Engineer: A phenylalanine sits on a helix in the middle of this site, with leucines and an isoleucine nearby. The target is an Hpt domain-containing protein from an uncultured Eubacterium species, and the binder is an antibody Fv, numbered sequentially along each chain.

Target: MQIKEFYGVIGSDYQKVFARLCSNAIITKFVKAFLQDESYCNFISEYKKGNLEDAFRAVHMFKGLCLNLGFENLSQSSIEITKALRGGKNDVTPQMIEKLTKDYNFVVENIKNIDD

Starting design: VH: EVQLQESGPSLVKPSQTLSLTCSVTGDSSNVIYWSWIRKFPGNKLEYMGYIFYNIATEYHPSLKSRISITRDTSKNQYYLQLNSVTTEDTATYYCASNSGDVWGAGTTVTVSS VL: DIVLTQSPATLSVTPGDSVSLSCRASQSVSKELHWYQQKSHESPRLLIKYASTLESGIPSRFSGSGSGTDFTLSINSVETEDFGMYFCQQGYSSLYTFGGGTKLEIK

Computed backbone of the complex, before any changes:
């Protein structure tokens, strides 16, 4: 599928992303590069270890990446976790982790369907 | 609005490595990727490359073997390293946000013996 | 590489004249073409994004048009502050390229 169709499938507004990046080629390159990002896996790992400061830094970076790529649902689920960890607190629930992981996997699987 | 400022040497000898720093201040919330652009004598512009987070770079094909663009978000800085310079690398070097939304002041680098 | 050819190389005008600067791409870039101004001793400034979208703070005497391979930057009633270099840039490929520039100078 083409990059515009990809955004439709993940429920995101392609025109907002295009207005910021102004290039289909750049958007496609950066969306595919999302598969190389380690911040999601780093968040999961550090959170499971109880390293809440490192978990916050990882999910805060992940949130920024999702916002810049315009992944609207995944951005929202990562925003909720970022807020729940800010200031050293831990208001994160298992349902929040499940939602983040579901939203993440949906984006990743659909990136694999983008034409070269 | 974001503000960009280049720093580094103004004179580099042939075969050495040119290293430049771009310092980022102000509101960078609209900046998605970070670019280096240079202007040669004679007013030719060349887009040298960019970095997106730490997960994607793009470099001009003629520079690909000797260029590196890296970033340190904890310092609000990103960097250009250009190895094995020649006199043909004499230019004004700019850091720029995205494709060129905002440009730094530029720094003139002369490559000479 | 997508080559952008700007013409004329130099354009000599009197303040108050209206002018058009041309940018031609070696292949279609759709509407992914941008225009920059560089005055003497200043950094480039983005004027027009995406062929025809005027950037905030840019005077309305500037306008852009075109799609595909042929693009035009127009200045309606040139002012003395408009003299300098004008560059087009394509954003269609993952590596941007610039045109060679048009120098707008006082006649």
């Amino acid at each position: 599928m083409q990059i515009k169709e990809f955004y439709g499938v993940i429920g995101s507004d392609y025109q907002k992303v295009f207005a910021r990046l102004c290039s289909n080629a750049i958007i496609t390159k950066f969306v595919k590069a999302f598969l190389q990002d380690e911040s999601y896996c780093n968040f999961i790992s550090e959170y499971k270890k109880g390293n809440l400061e490192d978990a916050f830094r990882a999910v805060h970076m992940f949130k920024g990446l999702c916002l810049n790529l315009g992944f609207e649902n995944l951005s929202q689920s990562s925003i909720e976790i970022t807020k729940a960890l800010r200031g050293g607190k831990n208001d994160v629930t298992p349902q929040m982790i499940e939602k983040l992981t579901k939203d993440y996997n949906f984006v990743v699987e659909n990136i694999k369907n983008i034409d070269d | 609005e974001v503000q960009l400022q280049e720093s580094g040497p103004s004179l580099v000898k042939p075969s050495q490595t040119l290293s430049l720093t771009c310092s980022v201040t102000g509101d960078s919330s609209n900046v998605i990727y970070w670019s280096w652009i240079r202007k040669f004598p004679g007013n030719k512009l060349e887009y040298m490359g960019y970095i997106f987070y730490n997960i994607a770079t793009e470099y001009h094909p003629s520079l690909k073997s000797r260029i590196s663009i890296t970033r340190d978000t904890s310092k609000n800085q990103y960097y250009l390293q250009l190895n094995s310079v020649t006199t043909e690398d004499t230019a004004t070097y700019y850091c720029a946000s995205n494709s060129g939304d905002v440009w730094g002041a530029g720094t003139t680098v002369t490559v000479s013996s | 590489d997508i080559v952008l050819t700007q013409s004329p190389a130099t354009l000599s005008v009197t303040p108050g004249d209206s002018v058009s600067l041309s940018c031609r791409a070696s292949q279609s870039v759709s509407k992914e073409l941008h225009w920059y101004q560089q005055k003497s001793h200043e950094s480039p400034r983005l004027l027009i994004k995406y062929a025809s979208t005027l950037e905030s703070g840019i005077p309305s005497r500037f306008s852009g048009s075109g799609s595909g391979t042929d693009f035009t930057l127009s200045i309606n009633s040139v002012e003395t502050e408009d003299f300098g270099m004008y560059f087009c840039q394509q954003g269609y490929s993952s590596l941007y390229t610039f045109g060679g520039g048009t120098k707008l100078e006082i006649k």

How do they meet?

Analyst: All structures and binding outcomes here are computed predictions, with no assay behind them. That phenylalanine is target F30. The heavy chain covers it and the surrounding helices, mostly with CDR-H2, while the light chain lies near target F18 and the C22–S23 loop.

Engineer: What happens in the first trial, with heavy-chain I55L and light-chain Y96F?

Analyst: The result is a much poorer predicted binder, with no reliable placement on the target. In the starting design, I55 in CDR-H2 rests against target A33, Q36, D37 and L65, and Y96 in CDR-L3 against target I26. One replacement shifts a branch and the other removes a hydroxyl, but their effects cannot be separated.

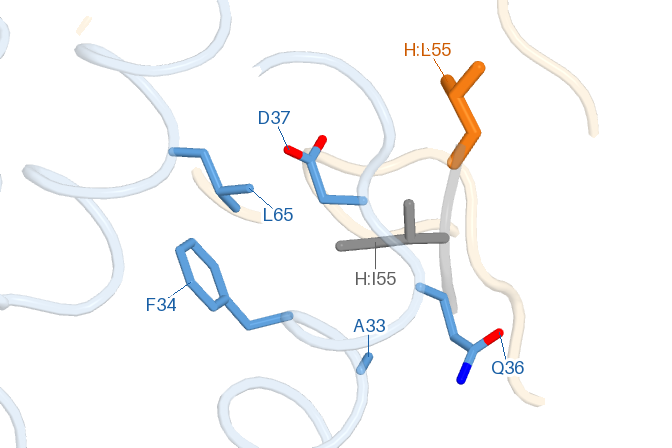
Heavy-chain I55L is overlaid on the earlier pose near target A33, Q36, D37 and L65, with the old side chain gray, the new one orange and the target blue. In every panel, a dashed line is a polar contact in that particular model; only those that persist from model to model count as bonds in the text.

Engineer: And heavy-chain E58D with light-chain K31G and E32Y?

Analyst: This is a far poorer predicted binder than the start, and its position is uncertain. Heavy-chain E58 originally forms a salt bridge with target K29, which a shorter aspartate may struggle to reach. In CDR-L1, E32 contacts target F18 and hydrogen-bonds to the target N24 backbone, while K31 has no lasting contact. Any of the replacements could be responsible.

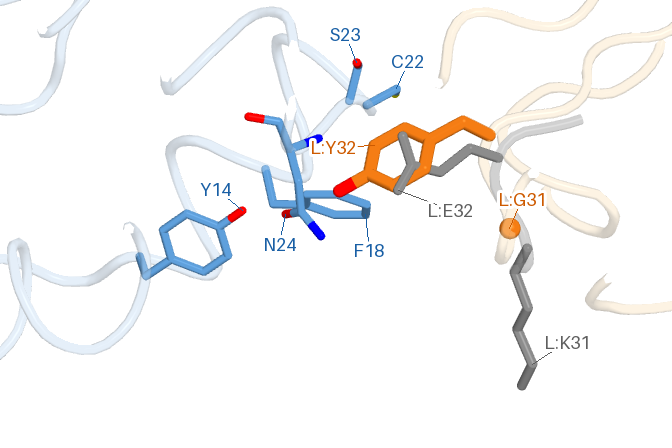
Light-chain E32Y and K31G are overlaid on the earlier pose near target F18, C22, S23 and N24.

Engineer: How about heavy-chain Y50L and F52W, plus light-chain E32Q?

Analyst: They make a much poorer predicted binder, with no dependable complex to inspect. Heavy-chain Y50 normally lies against target I26, K29 and F30, and F52 against target F30, L65 and L69. Shrinking one aromatic and enlarging the other may spoil that greasy fit, though light-chain E32 also loses its charge.

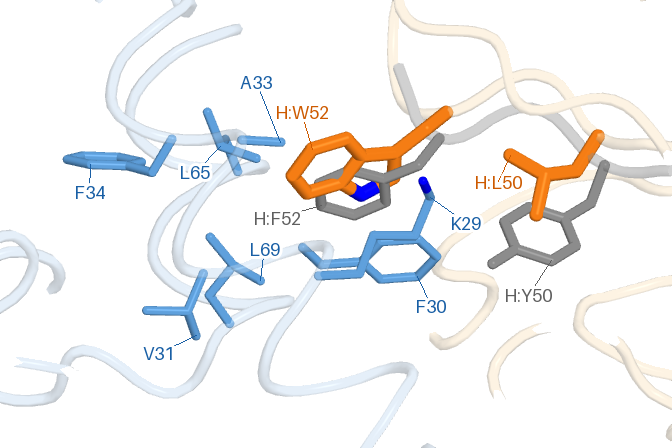
Heavy-chain F52W and Y50L are overlaid on the earlier pose near target K29, F30, L65 and L69.

Engineer: What about heavy-chain I55Y with light-chain S93L?

Analyst: Again the variant is a far poorer predicted binder, without a trustworthy pose. Tyrosine may be too large for the isoleucine's place beside target A33 and L65. However, light-chain S93, which only grazes target S23 and A25, also becomes bulkier.

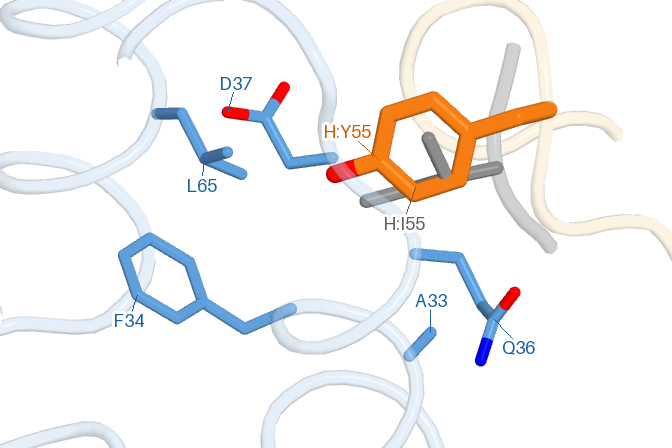
Heavy-chain I55Y is shown near target A33, Q36, D37 and L65.

Engineer: Suppose heavy-chain I55Y comes with heavy-chain T57Q and light-chain S93V.

Analyst: That gives a much poorer predicted binder too, with its placement unresolved. Heavy-chain T57 hydrogen-bonds to target K29 through its backbone, which glutamine could in principle also do. This trial and the previous one share the tyrosine and a hydrophobic residue at light-chain 93, so both remain suspects.

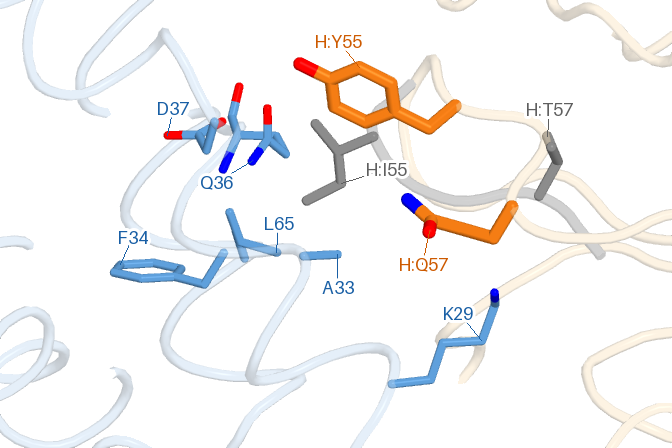
Heavy-chain I55Y and T57Q are overlaid on the earlier pose near target K29, A33, Q36 and D37.

Engineer: What do light-chain H34Y and K49D do?

Analyst: They yield a far poorer predicted binder that cannot be placed with confidence. Beforehand, framework residue K49 leans on target C22, and H34 just brushes it. A larger ring and a short, oppositely charged side chain may disturb that corner.

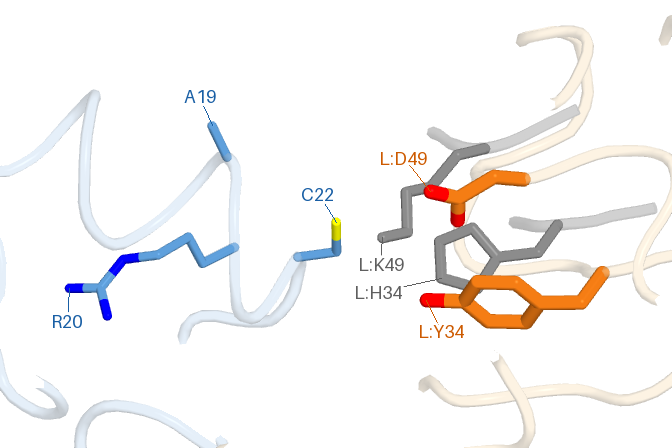
Light-chain H34Y and K49D are shown near target A19, R20 and C22.

Engineer: And heavy-chain S29P alone?

Analyst: It is a better predicted binder and becomes the best design so far. The serine in CDR-H1 hardly reaches target R20, whereas the proline's backbone hydrogen-bonds to it. Proline restricts the backbone, so it may hold the loop in a suitable shape.

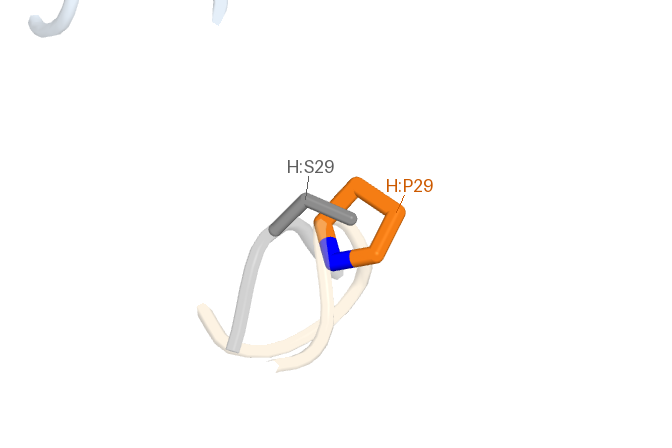
Heavy-chain S29P is shown with no target residue close enough to draw.

Engineer: On that design, what follows from heavy-chain I55G and T57I?

Analyst: A much poorer predicted binder follows, with no settled pose, so only S29P is carried forward. Glycine removes the side chain that meets target A33, Q36, D37 and L65, and it may loosen CDR-H2. The change from polar to hydrophobic at heavy-chain 57, beside target K29, could also contribute.

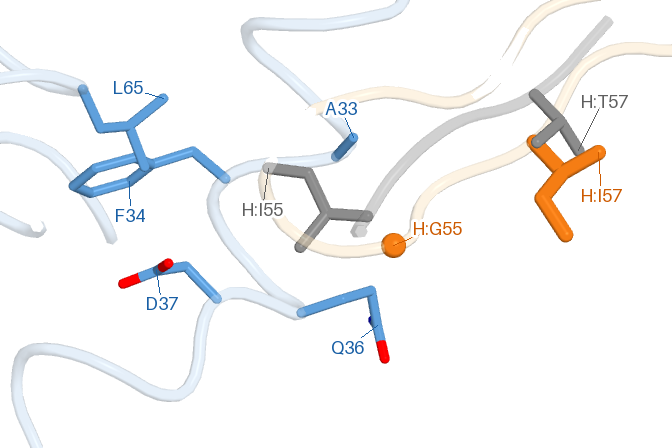
Heavy-chain I55G and T57I are shown near target A33, Q36, D37 and L65.

Engineer: How do heavy-chain I32V and A56L fare?

Analyst: Together they make a better predicted binder, now the best design so far. The smaller valine in CDR-H1 keeps target L21 and N68 and trades R20 for F30. In CDR-H2, alanine reaches only target F30, while leucine spans K29, F30 and A33. Light-chain S94 also gains contact and a hydrogen bond with target K29.

Meanwhile, the backbone hydrogen bonds from heavy-chain P29 and T57 disappear, and heavy-chain Y50 leaves target K29. Fuller hydrophobic coverage of target F30 plausibly outweighs those losses, though neither replacement can take the credit alone.

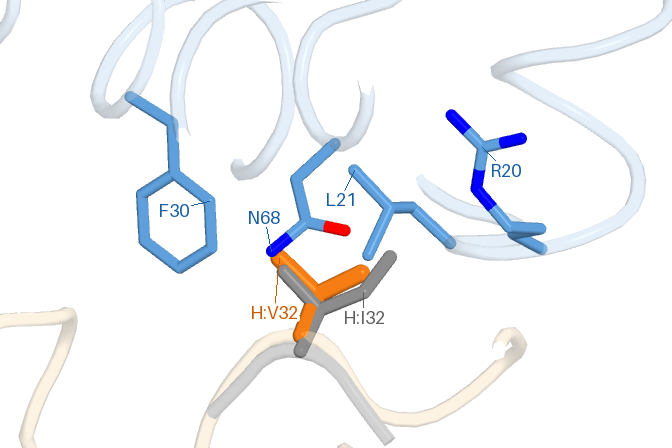
Heavy-chain I32V is shown near target R20, L21, F30 and N68.

Engineer: What about heavy-chain F52M with light-chain S94T?

Analyst: Against the best design so far, this is a far poorer predicted binder, and no credible pose emerges. Flexible methionine replaces a flat ring seated among target F30, L65 and L69. Threonine keeps the hydroxyl, but its extra methyl might crowd the place where S94 meets target I26 and K29.

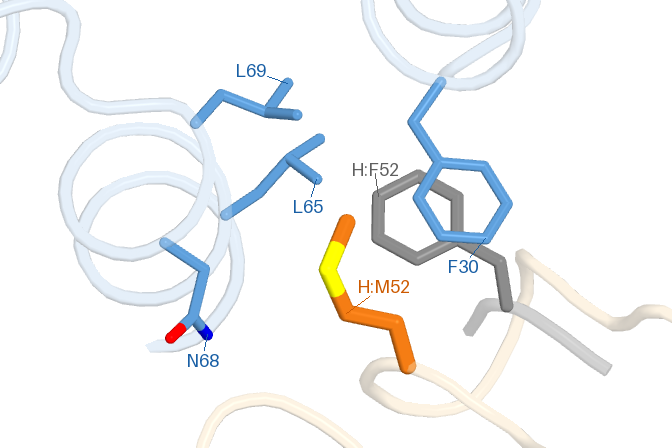
Heavy-chain F52M is shown near target F30, L65, N68 and L69.

Engineer: And light-chain E32Y by itself?

Analyst: It is a poorer predicted binder and is not kept. The tyrosine lies against target F18, C22 and S23, but the glutamate's hydrogen bond to the target N24 backbone is gone, and heavy-chain I55 loses target Q36. The added ring contact apparently does not compensate, suggesting that this edge suits an acidic side chain.

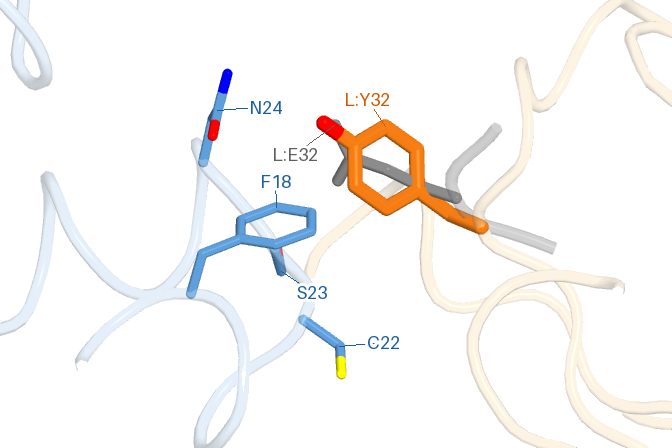
Light-chain E32Y is shown near target F18, C22, S23 and N24.

Engineer: What comes of heavy-chain I55L with light-chain K49L?

Analyst: The pair gives a much poorer predicted binder. Heavy-chain L55 retains target A33, Q36, D37 and L65, and light-chain L49 retains target C22. Only the contact between heavy-chain L56 and target A33 is lost, so the contacts do not explain a drop this large.

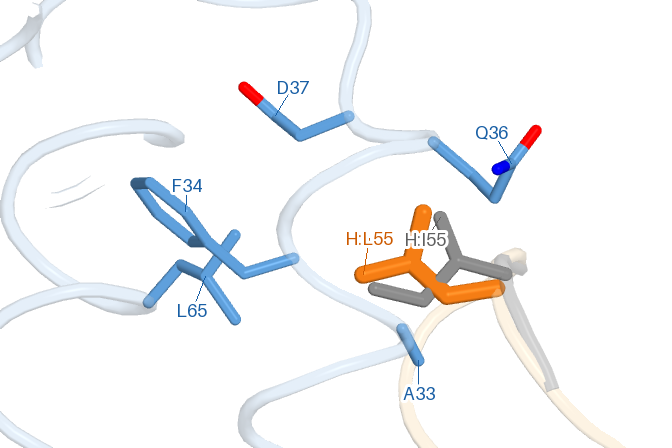
Heavy-chain I55L is shown near target A33, Q36, D37 and L65.

Engineer: How about heavy-chain L56Y with light-chain E32D and G91K?

Analyst: That variant is a far poorer predicted binder. The tyrosine keeps the leucine's partners, target K29, F30 and A33. But light-chain D32 and K91 make no stable contact, losing the hydrogen bonds to the target N24 backbone and to target S23, respectively. Aspartate may be too short, and lysine too bulky for a glycine's place in CDR-L3.

Heavy-chain V32 and Y53 also lose their contact and hydrogen bond with target N68, and heavy-chain Y50 leaves target I26. New contacts from heavy-chain Y53 to target M61 and G64, and light-chain Y50 to target C22, evidently fall short.

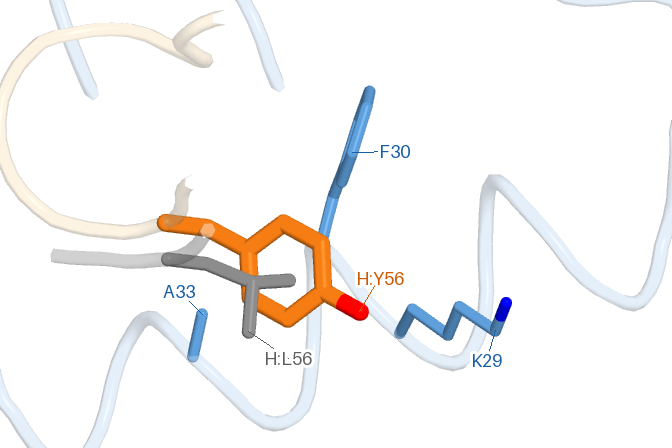
Heavy-chain L56Y is shown near target K29, F30 and A33.

Engineer: What does heavy-chain F52N do alone?

Analyst: It makes a much poorer predicted binder. Small, polar asparagine keeps target F30 but loses L65 and L69. Neighboring heavy-chain Y53 loses its hydrogen bonds to target N68 and the G64 backbone, and heavy-chain I55 loses target A33, although light-chain E32 regains target F18. The phenylalanine seems both to fill a hydrophobic patch and to position the loop around it.

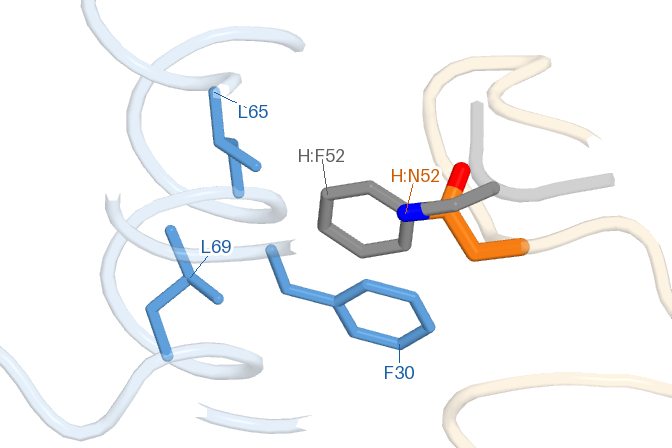
Heavy-chain F52N is shown near target F30, L65 and L69.

Engineer: And heavy-chain P29S with light-chain V29I and Y96S?

Analyst: This is a better predicted binder, so all are carried into the best design so far. The proline has only faint contact with target R20 and N68 by now, and the restored serine just skims N68. Light-chain 29 has no steady contact before or after, and light-chain 96 gives up target I26.

Elsewhere, heavy-chain V32 gains target R20, heavy-chain F52 gains target A33 and light-chain E32 gains target F18, while heavy-chain I55 loses target L65. The benefit may be indirect, through the loops settling differently, and no single replacement is isolated.

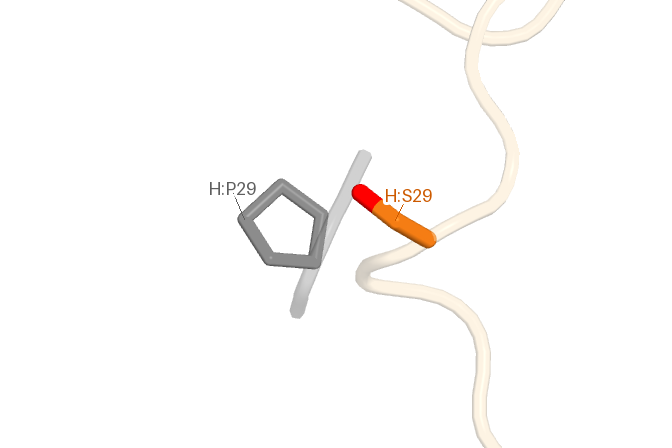
Heavy-chain P29S is shown with no target residue close enough to draw.

Engineer: What about light-chain E32Y with S93E?

Analyst: The outcome is a far poorer predicted binder. Tyrosine contacts target F18 just as glutamate does. Position 93 still grazes target A25 but no longer S23, and heavy-chain F52 loses target A33. These modest shifts explain little, though E32Y is also unfavorable alone in the earlier design.

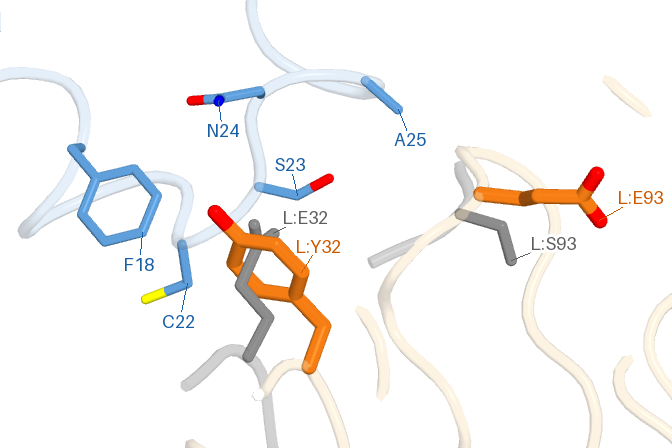
Light-chain E32Y and S93E are shown near target F18, S23, N24 and A25.

Engineer: Which design is best overall?

Analyst: It is the one with heavy-chain I32V and A56L and light-chain V29I and Y96S, with heavy-chain 29 back to serine. It is a much better predicted binder than the start, and its interface is modelled with confidence.

Final design: VH: EVQLQESGPSLVKPSQTLSLTCSVTGDSSNVVYWSWIRKFPGNKLEYMGYIFYNILTEYHPSLKSRISITRDTSKNQYYLQLNSVTTEDTATYYCASNSGDVWGAGTTVTVSS VL: DIVLTQSPATLSVTPGDSVSLSCRASQSISKELHWYQQKSHESPRLLIKYASTLESGIPSRFSGSGSGTDFTLSINSVETEDFGMYFCQQGYSSLSTFGGGTKLEIK

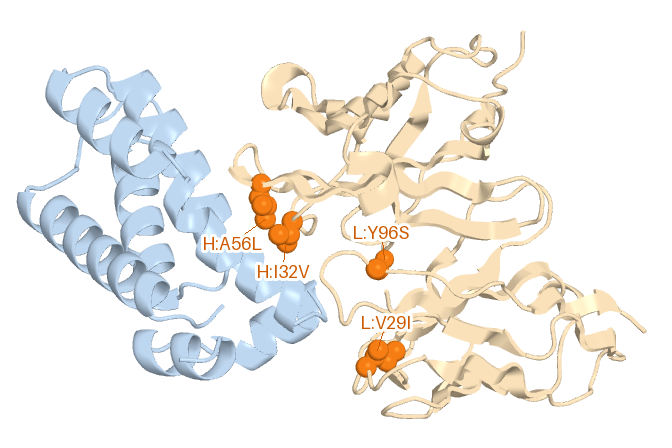
The final complex shows the target in pale blue, the binder in pale orange and the side chains that differ from the start as orange spheres.

Engineer: So what does this target want?

Analyst: The predictions favor close hydrophobic coverage of target F30. Heavy-chain F52 supplies a ring reaching target L65 and L69, flanked by heavy-chain aromatics Y33 and Y50 and aliphatics V32, I55 and L56. Polar contacts ring this core: heavy-chain Y53 hydrogen-bonds to target N68 and the G64 and L65 backbone, acidic heavy-chain E58 and small, polar light-chain S94 hold target K29, and the light-chain G91 backbone meets target S23.

They favor keeping glutamate at light-chain 32, while light-chain 96 need not be aromatic. The clearest things to avoid are asparagine at heavy-chain 52 and tyrosine at light-chain 32. Every variant replacing heavy-chain I55 or light-chain K49 or S93 is also a much poorer predicted binder, but those replacements always come with others, so that warning is less certain.